# Redesigning a nanobody against a CGCGG family rSAM-modified RiPP protein

The most distinctive residue of this site is an aspartate at the end of a helix, its negative charge facing the binder and a histidine right beside it. It belongs to the target, a CGCGG family rSAM-modified RiPP protein, and the binder is a nanobody. All structures and outcomes described here were computed, not measured, and any of them could be mistaken.

Target sequence: MSDTDTHDQTAEPITDEIHDNSWSANLEKPQYADDAELAVRDALVAIDHTTAGNHVNLVTHGDLGHPEEFLYDAIEREYGLDPEYVEQCGCGGHVTRVQVA

Starting nanobody: QVQLQESGGGLVQPGGSLRLSCAASGSTSSISTMGWYRQVPGKERELVATILNAGYTTFADSARGRFTISRGNAKNTVYLQMNNLKPEDTAVYYCWSRRRFNPELTTWGQGTQVTVSS

Predicted complex (target, then binder):
Amino acid sequence: MSDTDTHDQTAEPITDEIHDNSWSANLEKPQYADDAELAVRDALVAIDHTTAGNHVNLVTHGDLGHPEEFLYDAIEREYGLDPEYVEQCGCGGHVTRVQVA
Amino acid sequence: QVQLQESGGGLVQPGGSLRLSCAASGSTSSISTMGWYRQVPGKERELVATILNAGYTTFADSARGRFTISRGNAKNTVYLQMNNLKPEDTAVYYCWSRRRFNPELTTWGQGTQVTVSS
């Protein structure tokens, strides 16, 4: 018997606004804690909404492990950009900086 | 320069289905994201669904579970499959595309009318 999930907290994108400034995208929210695919999706959405000349800091949930293991190949493949690991914050999240062109 | 051509709109009964298509032409290699917005007269355009080059998708709450979005083999065509249509889905549906690294430079189609009524 199939299990139907009528509430999909993964449907809304992390942003729908153009960021004409450098900013930080919070990928530590509970919906990301066990869903690397959603974290990758919204990381790409964040980069896609950042104008050239700015950067975005992608703060991924610590439970996903080091972002190099699940995120960096997707960024390089989609945009040809080189993600820069910055730090693990006191909250346990990992900070990656992506300079957009 | 990207040009977008929508098709597939029309009149449908409640509970029915429609498939919208959007074909991009021109400088399509610069496209990062394609998708659909809709607009009811007198209201702001609202997001329906997007699809990134890598195939990741996003959906507005009103579309989730009823609509799907996909990209054609050449990545220049986007489809919106709309199922279980309701009168509230009546709107002009706009295909749009976003340019890689210049997200402020969006291209919009002319729009296609979807009308859900008995």
């Amino acid at each position: 018997m199939s299990d139907t999930d009528t509430h999909d907290q993964t449907a809304e994108p992390i942003t729908d606004e153009i960021h004409d400034n450098s900013w930080s995208a919070n990928l530590e929210k509970p919906q990301y804690a066990d869903d690397a695919e959603l974290a990758v999706r919204d990381a790409l959405v964040a980069i896609d909404h950042t104008t050239a000349g700015n950067h975005v800091n992608l703060v991924t949930h610590g439970d996903l492990g080091h972002p190099e293991e699940f995120l960096y190949d997707a960024i390089e493949r989609e945009y040809g950009l080189d993600p820069e690991y910055v730090e693990q914050c006191g909250c346990g999240g990992h900070v990656t900086r992506v300079q957009v062109a | 320069q990207v040009q977008l051509q929508e098709s597939g709109g029309g009149l449908v009964q409640p509970g029915g289905s429609l498939r919208l298509s959007c074909a991009a032409s021109g400088s399509t290699s610069s496209i990062s994201t394609m998708g659909w917005y809709r607009q009811v007269p007198g209201k702001e355009r609202e997001l329906v669904a997007t699809i990134l080059n890598a195939g990741y998708t996003t959906f507005a709450d009103s579309a989730r579970g009823r609509f799907t979005i996909s990209r054609g083999n050449a990545k220049n065509t986007v489809y919106l499959q709309m199922n279980n249509l309701k009168p509230e889905d009546t709107a002009v549906y706009y295909c749009w595309s976003r340019r890689r690294f210049n997200p402020e430079l969006t291209t919009w189609g002319q729009g296609t009318q979807v009308t859900v009524s008995s």

Residues are numbered sequentially along each chain shown. The aspartate is Asp48 and its neighbor is His49. In the starting design, the nanobody's Ser32 and Thr33 (CDR1) hydrogen-bonded to Asp48, while Arg98 (CDR3) formed a salt bridge with it. Leu52 and Tyr56 (CDR2) covered the target's Leu44, and Tyr56 also reached Glu37, Val40 and Arg41. In CDR3, Phe101 packed against the target's Tyr79, Leu81 and Ala101, and Pro103 sat against Ile18, His49, Thr50 and Thr51. This design was the first baseline.

## Arg98Lys + Asn102His

Both mutations fell in CDR3. Together they brought a large predicted gain, and the variant became the new baseline. Lys98 kept the salt bridge with the target's Asp48 and the hydrogen bond to His49 that Arg98 had made. Asn102 had no steady contact, and His102 only grazed Ala52. Ala54 exchanged a backbone hydrogen bond to Glu78 for packing against it, and Asp61 no longer packed on Glu12. Contacts this similar do not explain so large a change.

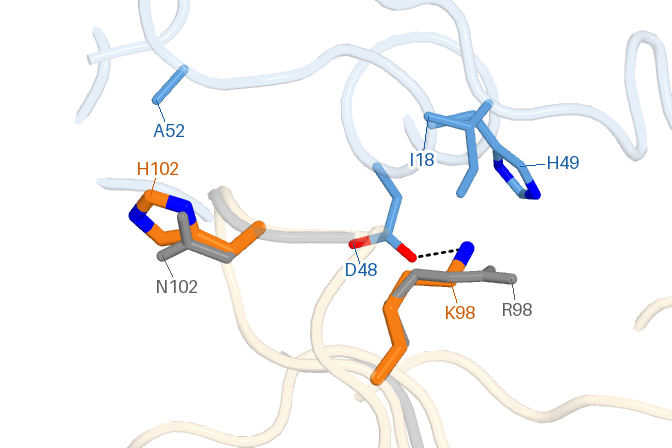
Close-up of Arg98Lys + Asn102His near target residues Ile18, Asp48, His49 and Ala52, with the old side chains in gray, the new ones in orange and the target's residues in blue. These views use one predicted model apiece and draw its polar contacts as dashes; some don't hold up in repeat predictions, and the text doesn't count them.

## Thr33Arg + Leu52Phe

One mutation was in CDR1 and the other in CDR2. The pair was predicted to be strongly damaging, so the baseline stood. Thr33 had hydrogen-bonded to the target's Asp48; Arg33 formed a salt bridge with it and also bonded to its backbone. Lys98, however, lost its own salt bridge with Asp48 and its hydrogen bond to His49. Phe52 still packed on Val45 but no longer on Leu44. A likely reason is that two positive side chains, Arg33 and Lys98, were competing for one negative charge.

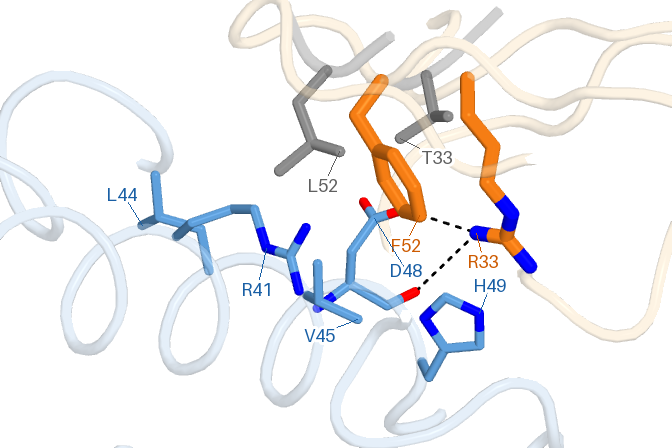
Close-up of Leu52Phe + Thr33Arg, with target residues Arg41, Leu44, Val45, Asp48 and His49.

## Leu52Trp + Lys98Leu + Arg100His + Glu104Tyr

This variant changed one CDR2 residue and three in CDR3. Predicted affinity decreased sharply, and the baseline was kept. Leu52 had packed on the target's Leu44 and Val45, Lys98 had paired with Asp48 and bonded to His49, Arg100 had lain against Tyr79, and Glu104 had made only slight contact with Ile18 and Thr51. The model could not place the variant reliably, so its new contacts are unknown. Leu98 can offer Asp48 neither a charge nor a hydrogen bond, which may have contributed.

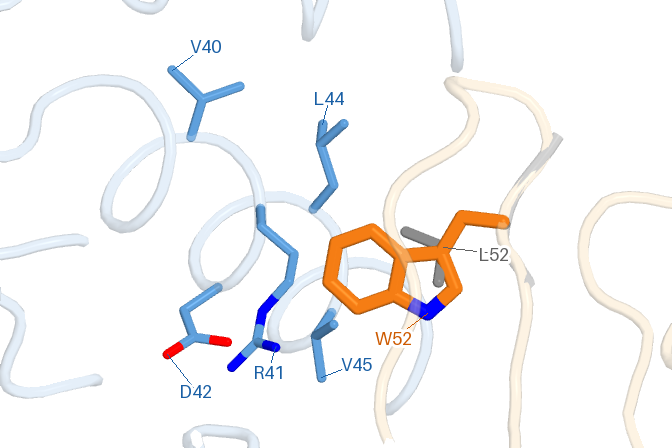
Close-up of Leu52Trp, laid onto the earlier design's pose, with target residues Val40, Arg41, Asp42, Leu44 and Val45.

## Leu52Glu + Ala54Tyr

Both mutations were in CDR2. The result was a large predicted loss, and the baseline did not change. Leu52 had rested on the target's Leu44 and Val45, and Ala54 had packed on Glu78. No trustworthy pose emerged for the variant. Glu52 would probably have set a charge against the greasy pair Leu44 and Val45, though Ala54Tyr could equally have been at fault.

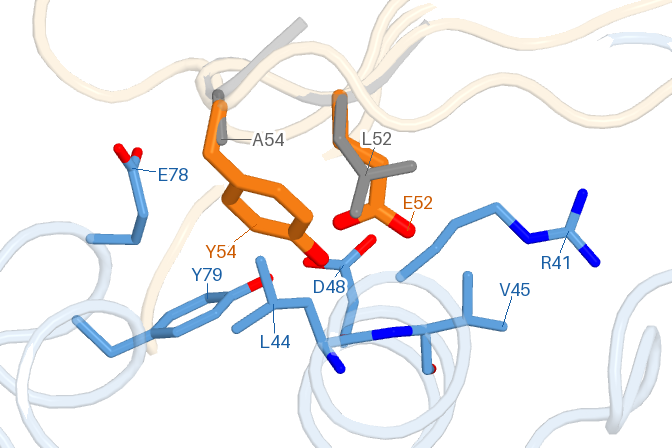
Close-up of Ala54Tyr + Leu52Glu, laid onto the earlier design's pose, with target residues Arg41, Leu44, Val45, Asp48, Glu78 and Tyr79.

## Phe59Gln + Pro103Tyr

Here the mutations lay at the end of CDR2 and in CDR3. The variant was predicted to be far weaker than the baseline, which stayed in place. Phe59 had touched the target's Gln9 only lightly, whereas Pro103 had packed on Ile18, His49, Thr50 and Thr51. The replacements could not be positioned with confidence. Tyrosine is much larger than proline and perhaps did not fit the same space.

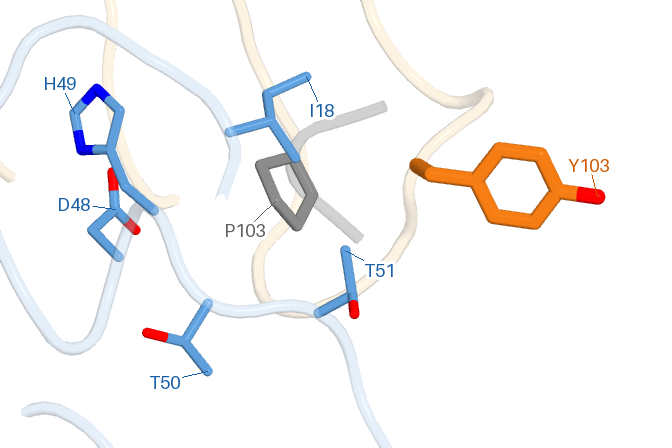
Close-up of Pro103Tyr, laid onto the earlier design's pose, with target residues Ile18, Asp48, His49, Thr50 and Thr51.

## Thr33Ala + Leu52Asp + Phe59Tyr + Pro103Ile

All three CDRs were altered in this variant. It suffered a large predicted loss, and the baseline carried on. The mutations replaced Thr33, which hydrogen-bonded to the target's Asp48; Leu52, which packed on Leu44 and Val45; Phe59, with its faint contact to Gln9; and Pro103, which packed on Ile18, His49, Thr50 and Thr51. Again the model settled on no dependable pose. Asp52 would likely have put a negative charge where leucine had met nonpolar side chains, but the four effects cannot be separated.

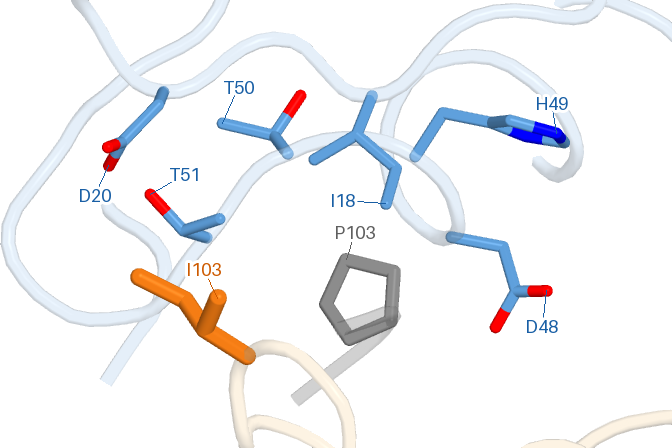
Close-up of Pro103Ile, laid onto the earlier design's pose, with target residues Ile18, Asp20, Asp48, His49, Thr50 and Thr51.

## Thr57Val + Phe101Trp

A CDR2 mutation was joined to one in CDR3. The combination was predicted to be highly damaging, leaving the baseline as it was. Thr57 had hydrogen-bonded to the target's Arg41 through its backbone. Phe101 had shared a backbone-to-backbone hydrogen bond with Ala52 while its ring packed on Tyr79, Leu81, Val100 and Ala101. How the variant would sit is uncertain. Tryptophan's extra bulk may have been too much for the space phenylalanine filled.

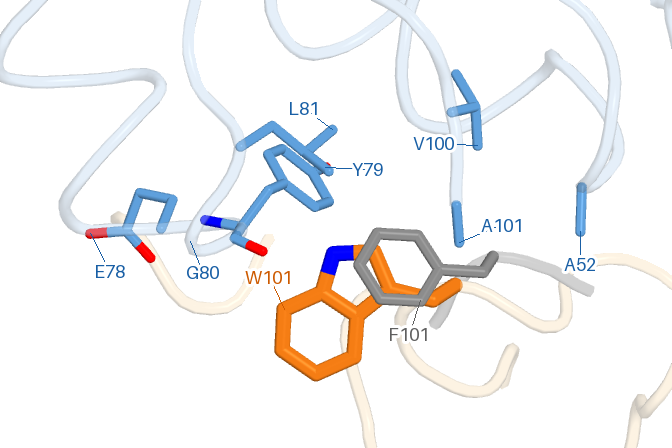
Close-up of Phe101Trp, laid onto the earlier design's pose, with target residues Ala52, Glu78, Tyr79, Gly80, Leu81, Val100 and Ala101.

## Ala54Val + Phe101Tyr

These mutations were in CDR2 and CDR3. Predicted affinity fell by a wide margin, and the baseline remained. Ala54 had packed on the target's Glu78, and Phe101 had made the Ala52 backbone bond and the packing described above. The variant's own pose was unreliable. Tyr101 would have brought a polar hydroxyl to a largely nonpolar patch, a possible cost, though Ala54Val may also have mattered.

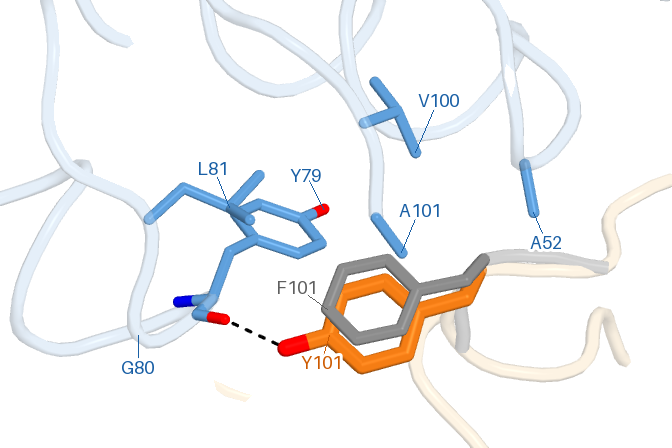
Close-up of Phe101Tyr, with target residues Ala52, Tyr79, Gly80, Leu81, Val100 and Ala101.

## Leu52Phe + Lys98Asn + Arg100Lys + Leu105Val

One CDR2 mutation came with three in CDR3. The set gave a clear predicted gain and became the new baseline. The binder shifted on the target. Phe52 now packed on Pro13, Asp16, Val45 and His49, where Leu52 had covered Leu44 and Val45. Lys100 kept Arg100's packing on Tyr79 and added a salt bridge with Glu78 and a hydrogen bond to its backbone. Tyr56 gained Ala11, Glu12 and Pro13 but lost Val40. On the other side of the ledger, Asn98 gave up Lys98's contacts with Asp48 and His49, Thr33 lost its bond to Asp48, and Ala54 its packing on Glu78. Residue 105 had no steady contact before or after. Phenylalanine's larger nonpolar surface may have helped, but no single mutation can be credited.

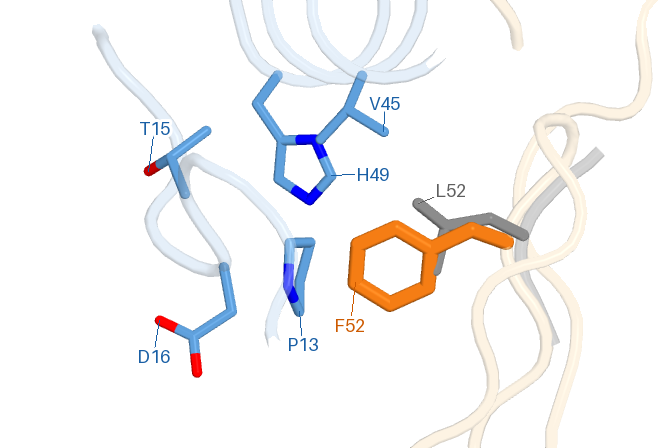
Close-up of Leu52Phe, with the old binder laid onto the new pose and target residues Pro13, Thr15, Asp16, Val45 and His49.

## Thr33Arg + Thr106His

This variant paired a CDR1 mutation with one late in CDR3. It was predicted to be advantageous by a clear margin, and it replaced the baseline. Thr33 had lacked any steady contact; Arg33 packed on the target's Asp48 and formed a salt bridge with it. Residue 106 touched nothing steadily in either form. The pose moved again: Phe52 gained Leu44 and Asp48 while giving up Pro13, Asp16 and His49, and Ser32 hydrogen-bonded to Tyr79. With Asn at position 98, Arg33 probably met Asp48 without a rival positive charge.

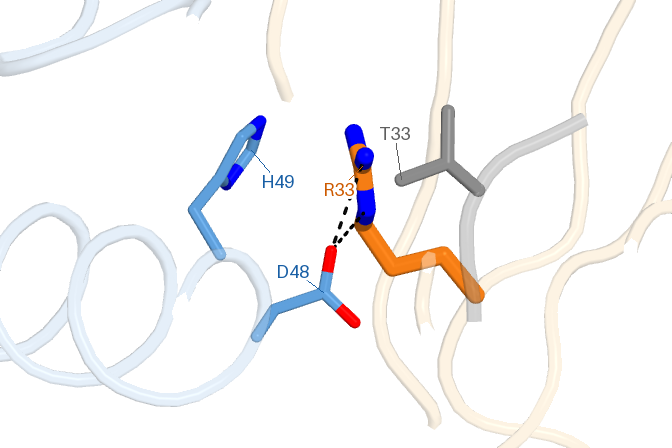
Close-up of Thr33Arg, with target residues Asp48 and His49.

## Arg33Ser + Lys100Gln

The mutations were in CDR1 and CDR3. They produced a large predicted loss, and the baseline held. Ser33 kept only a hydrogen bond to the target's Asp48 in place of Arg33's salt bridge and packing. Gln100 bonded to the backbone of Glu78 but lost Lys100's packing on Tyr79. Ser32 also lost its bond to Tyr79. There were small gains, with Ala54 on Glu78, Tyr56 on Ala74 and Pro103 on Thr50. Swapping a positive side chain for a neutral one opposite Asp48 is a plausible cause, though Lys100Gln was not tested apart.

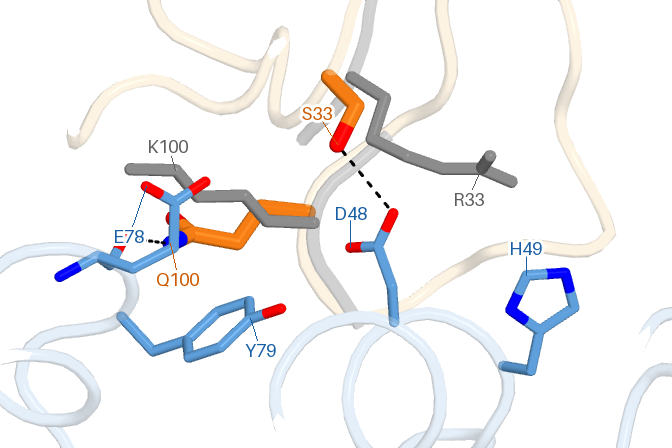
Close-up of Arg33Ser + Lys100Gln, with target residues Asp48, His49, Glu78 and Tyr79.

## Phe52Leu + Lys100Arg

One mutation sat in CDR2, the other in CDR3. The variant showed a plain predicted loss, smaller than the previous one, and the baseline was retained. Leu52 still packed on the target's Leu44 and Glu78 but lost Phe52's contacts with Val45 and Asp48. Arg100 kept its packing on Tyr79 and added hydrogen bonds to the backbones of Glu78 and Tyr79. Arg33 bonded to His49, Thr58 reached Pro13, and Pro103 reached Thr50, while Tyr56 lost Glu37. The smaller leucine probably covered less of the helix, yet the added contacts elsewhere leave the loss only partly explained.

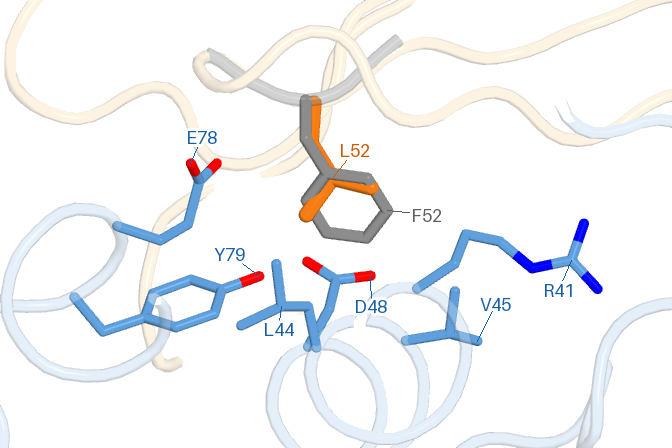
Close-up of Phe52Leu, with target residues Arg41, Leu44, Val45, Asp48, Glu78 and Tyr79.

## Ala54Ser + Phe101Trp

Phe101Trp returned here, now beside a CDR2 mutation. The outcome was another large predicted loss, and the baseline was unchanged. Ala54 had hydrogen-bonded to the target's Glu78 through its backbone, and Phe101 had held the Ala52 backbone bond and packed on Tyr79, Leu81, Val100 and Ala101. No firm pose was obtained. Tryptophan's size is again the likelier problem, since serine is only slightly larger than alanine.

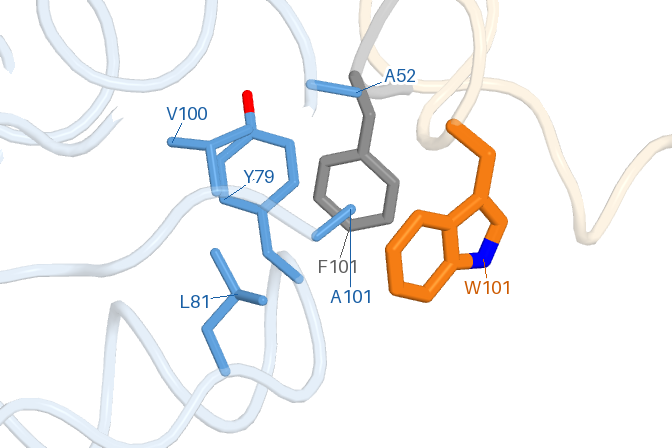
Close-up of Phe101Trp, laid onto the earlier design's pose, with target residues Ala52, Tyr79, Leu81, Val100 and Ala101.

## Ser32Val + Tyr56Asp

This variant altered CDR1 and CDR2. Its mutations were predicted to be severely damaging together, and the baseline survived. Ser32 had hydrogen-bonded to the target's Asp48 and Tyr79, and Tyr56 had spread over Glu37, Val40, Arg41 and Leu44. The variant could not be docked with any certainty. Aspartate lacks the aromatic surface that tyrosine laid over this helix, which may explain part of the loss.

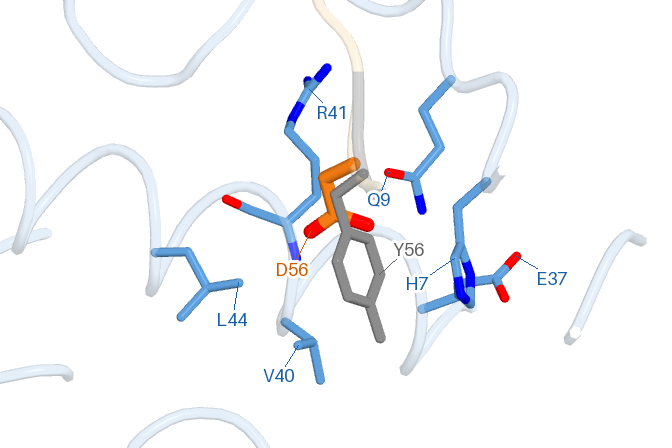
Close-up of Tyr56Asp, laid onto the earlier design's pose, with target residues His7, Gln9, Glu37, Val40, Arg41 and Leu44.

## Arg33Phe + Phe52Ile + Tyr56Leu + Glu104Arg

Mutations in all three CDRs were combined. Predicted affinity dropped heavily, and the baseline was not displaced. Arg33 had paired with the target's Asp48, Phe52 had packed on Leu44, Val45, Asp48 and Glu78, Tyr56 had covered Glu37, Val40, Arg41 and Leu44, and Glu104 had barely met Ile18 and Thr51. The variant's new contacts could not be resolved. Phe33 has no charge to offer Asp48, one probable cause among several.

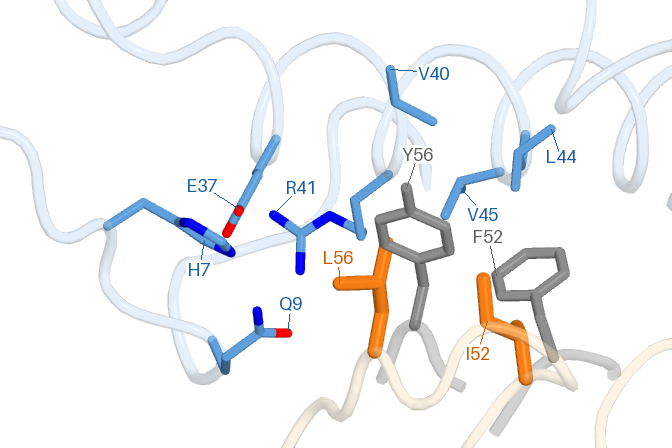
Close-up of Tyr56Leu + Phe52Ile, with target residues His7, Gln9, Glu37, Val40, Arg41, Leu44 and Val45.

## Ala54Glu + Phe101Gly

The mutations were in CDR2 and CDR3. A large predicted loss followed, and the baseline stayed the best design. Ala54 had bonded to the target's Glu78 through its backbone, and Phe101 had bonded to Ala52 and packed on Tyr79, Leu81, Val100 and Ala101. The pose was too uncertain to read. Glycine has no side chain to replace that packing, although Glu54, near the like-charged Glu78, may also have hurt.

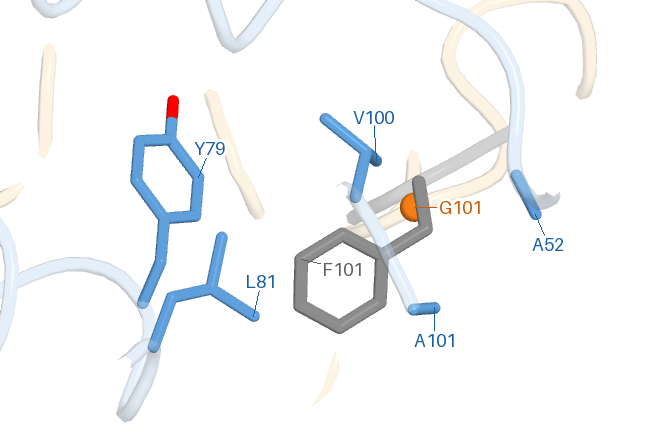
Close-up of Phe101Gly, laid onto the earlier design's pose, with target residues Ala52, Tyr79, Leu81, Val100 and Ala101.

## The final design

The overall best was the variant that introduced Thr33Arg + Thr106His, which also carried Leu52Phe, Arg98Asn, Arg100Lys, Asn102His and Leu105Val relative to the start. It showed a large predicted gain over the starting design, with a confidently modelled interface.

Final nanobody: QVQLQESGGGLVQPGGSLRLSCAASGSTSSISRMGWYRQVPGKERELVATIFNAGYTTFADSARGRFTISRGNAKNTVYLQMNNLKPEDTAVYYCWSNRKFHPEVHTWGQGTQVTVSS

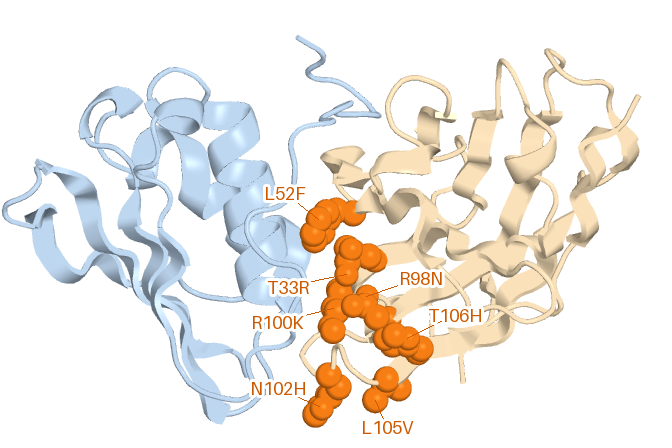
The whole final complex, with the target in pale blue, the binder in pale orange and the side chains that differ from the start as orange spheres.

## What this target wants from a binder

The predictions favor one well-placed positive charge for the target's Asp48. Arg33 filled that role beside Asn98, but it did not help when Lys98 was also present and Leu52Phe came with it. Ser32 and Asn98 added hydrogen bonds to Asp48 in the final model.

Against the helix bearing Leu44 and Val45, the predictions favor a nonpolar side chain at position 52. Phenylalanine belonged to the best design and leucine served an earlier one, while variants with acids, tryptophan or isoleucine there all lost. Tyr56 is best kept for its broad aromatic cover; aspartate and leucine appeared only in losing variants.

Phe101 is the residue to leave alone. Tryptophan, tyrosine and glycine all coincided with large predicted losses, always alongside another mutation. Pro103, against Ile18 and His49, deserves similar caution, as does the small Ala54 near Glu78. At position 100, lysine packed on Tyr79 in the best design; arginine and glutamine were tried only with a second change, so their own effects remain open.

The main things to avoid are acids facing Leu44 and Val45, loss of the positive charge opposite Asp48 once Arg33 supplies it, and changes of size or polarity at Phe101. Positions 102, 105 and 106 made little or no direct contact, so their share in the predicted gains is unresolved.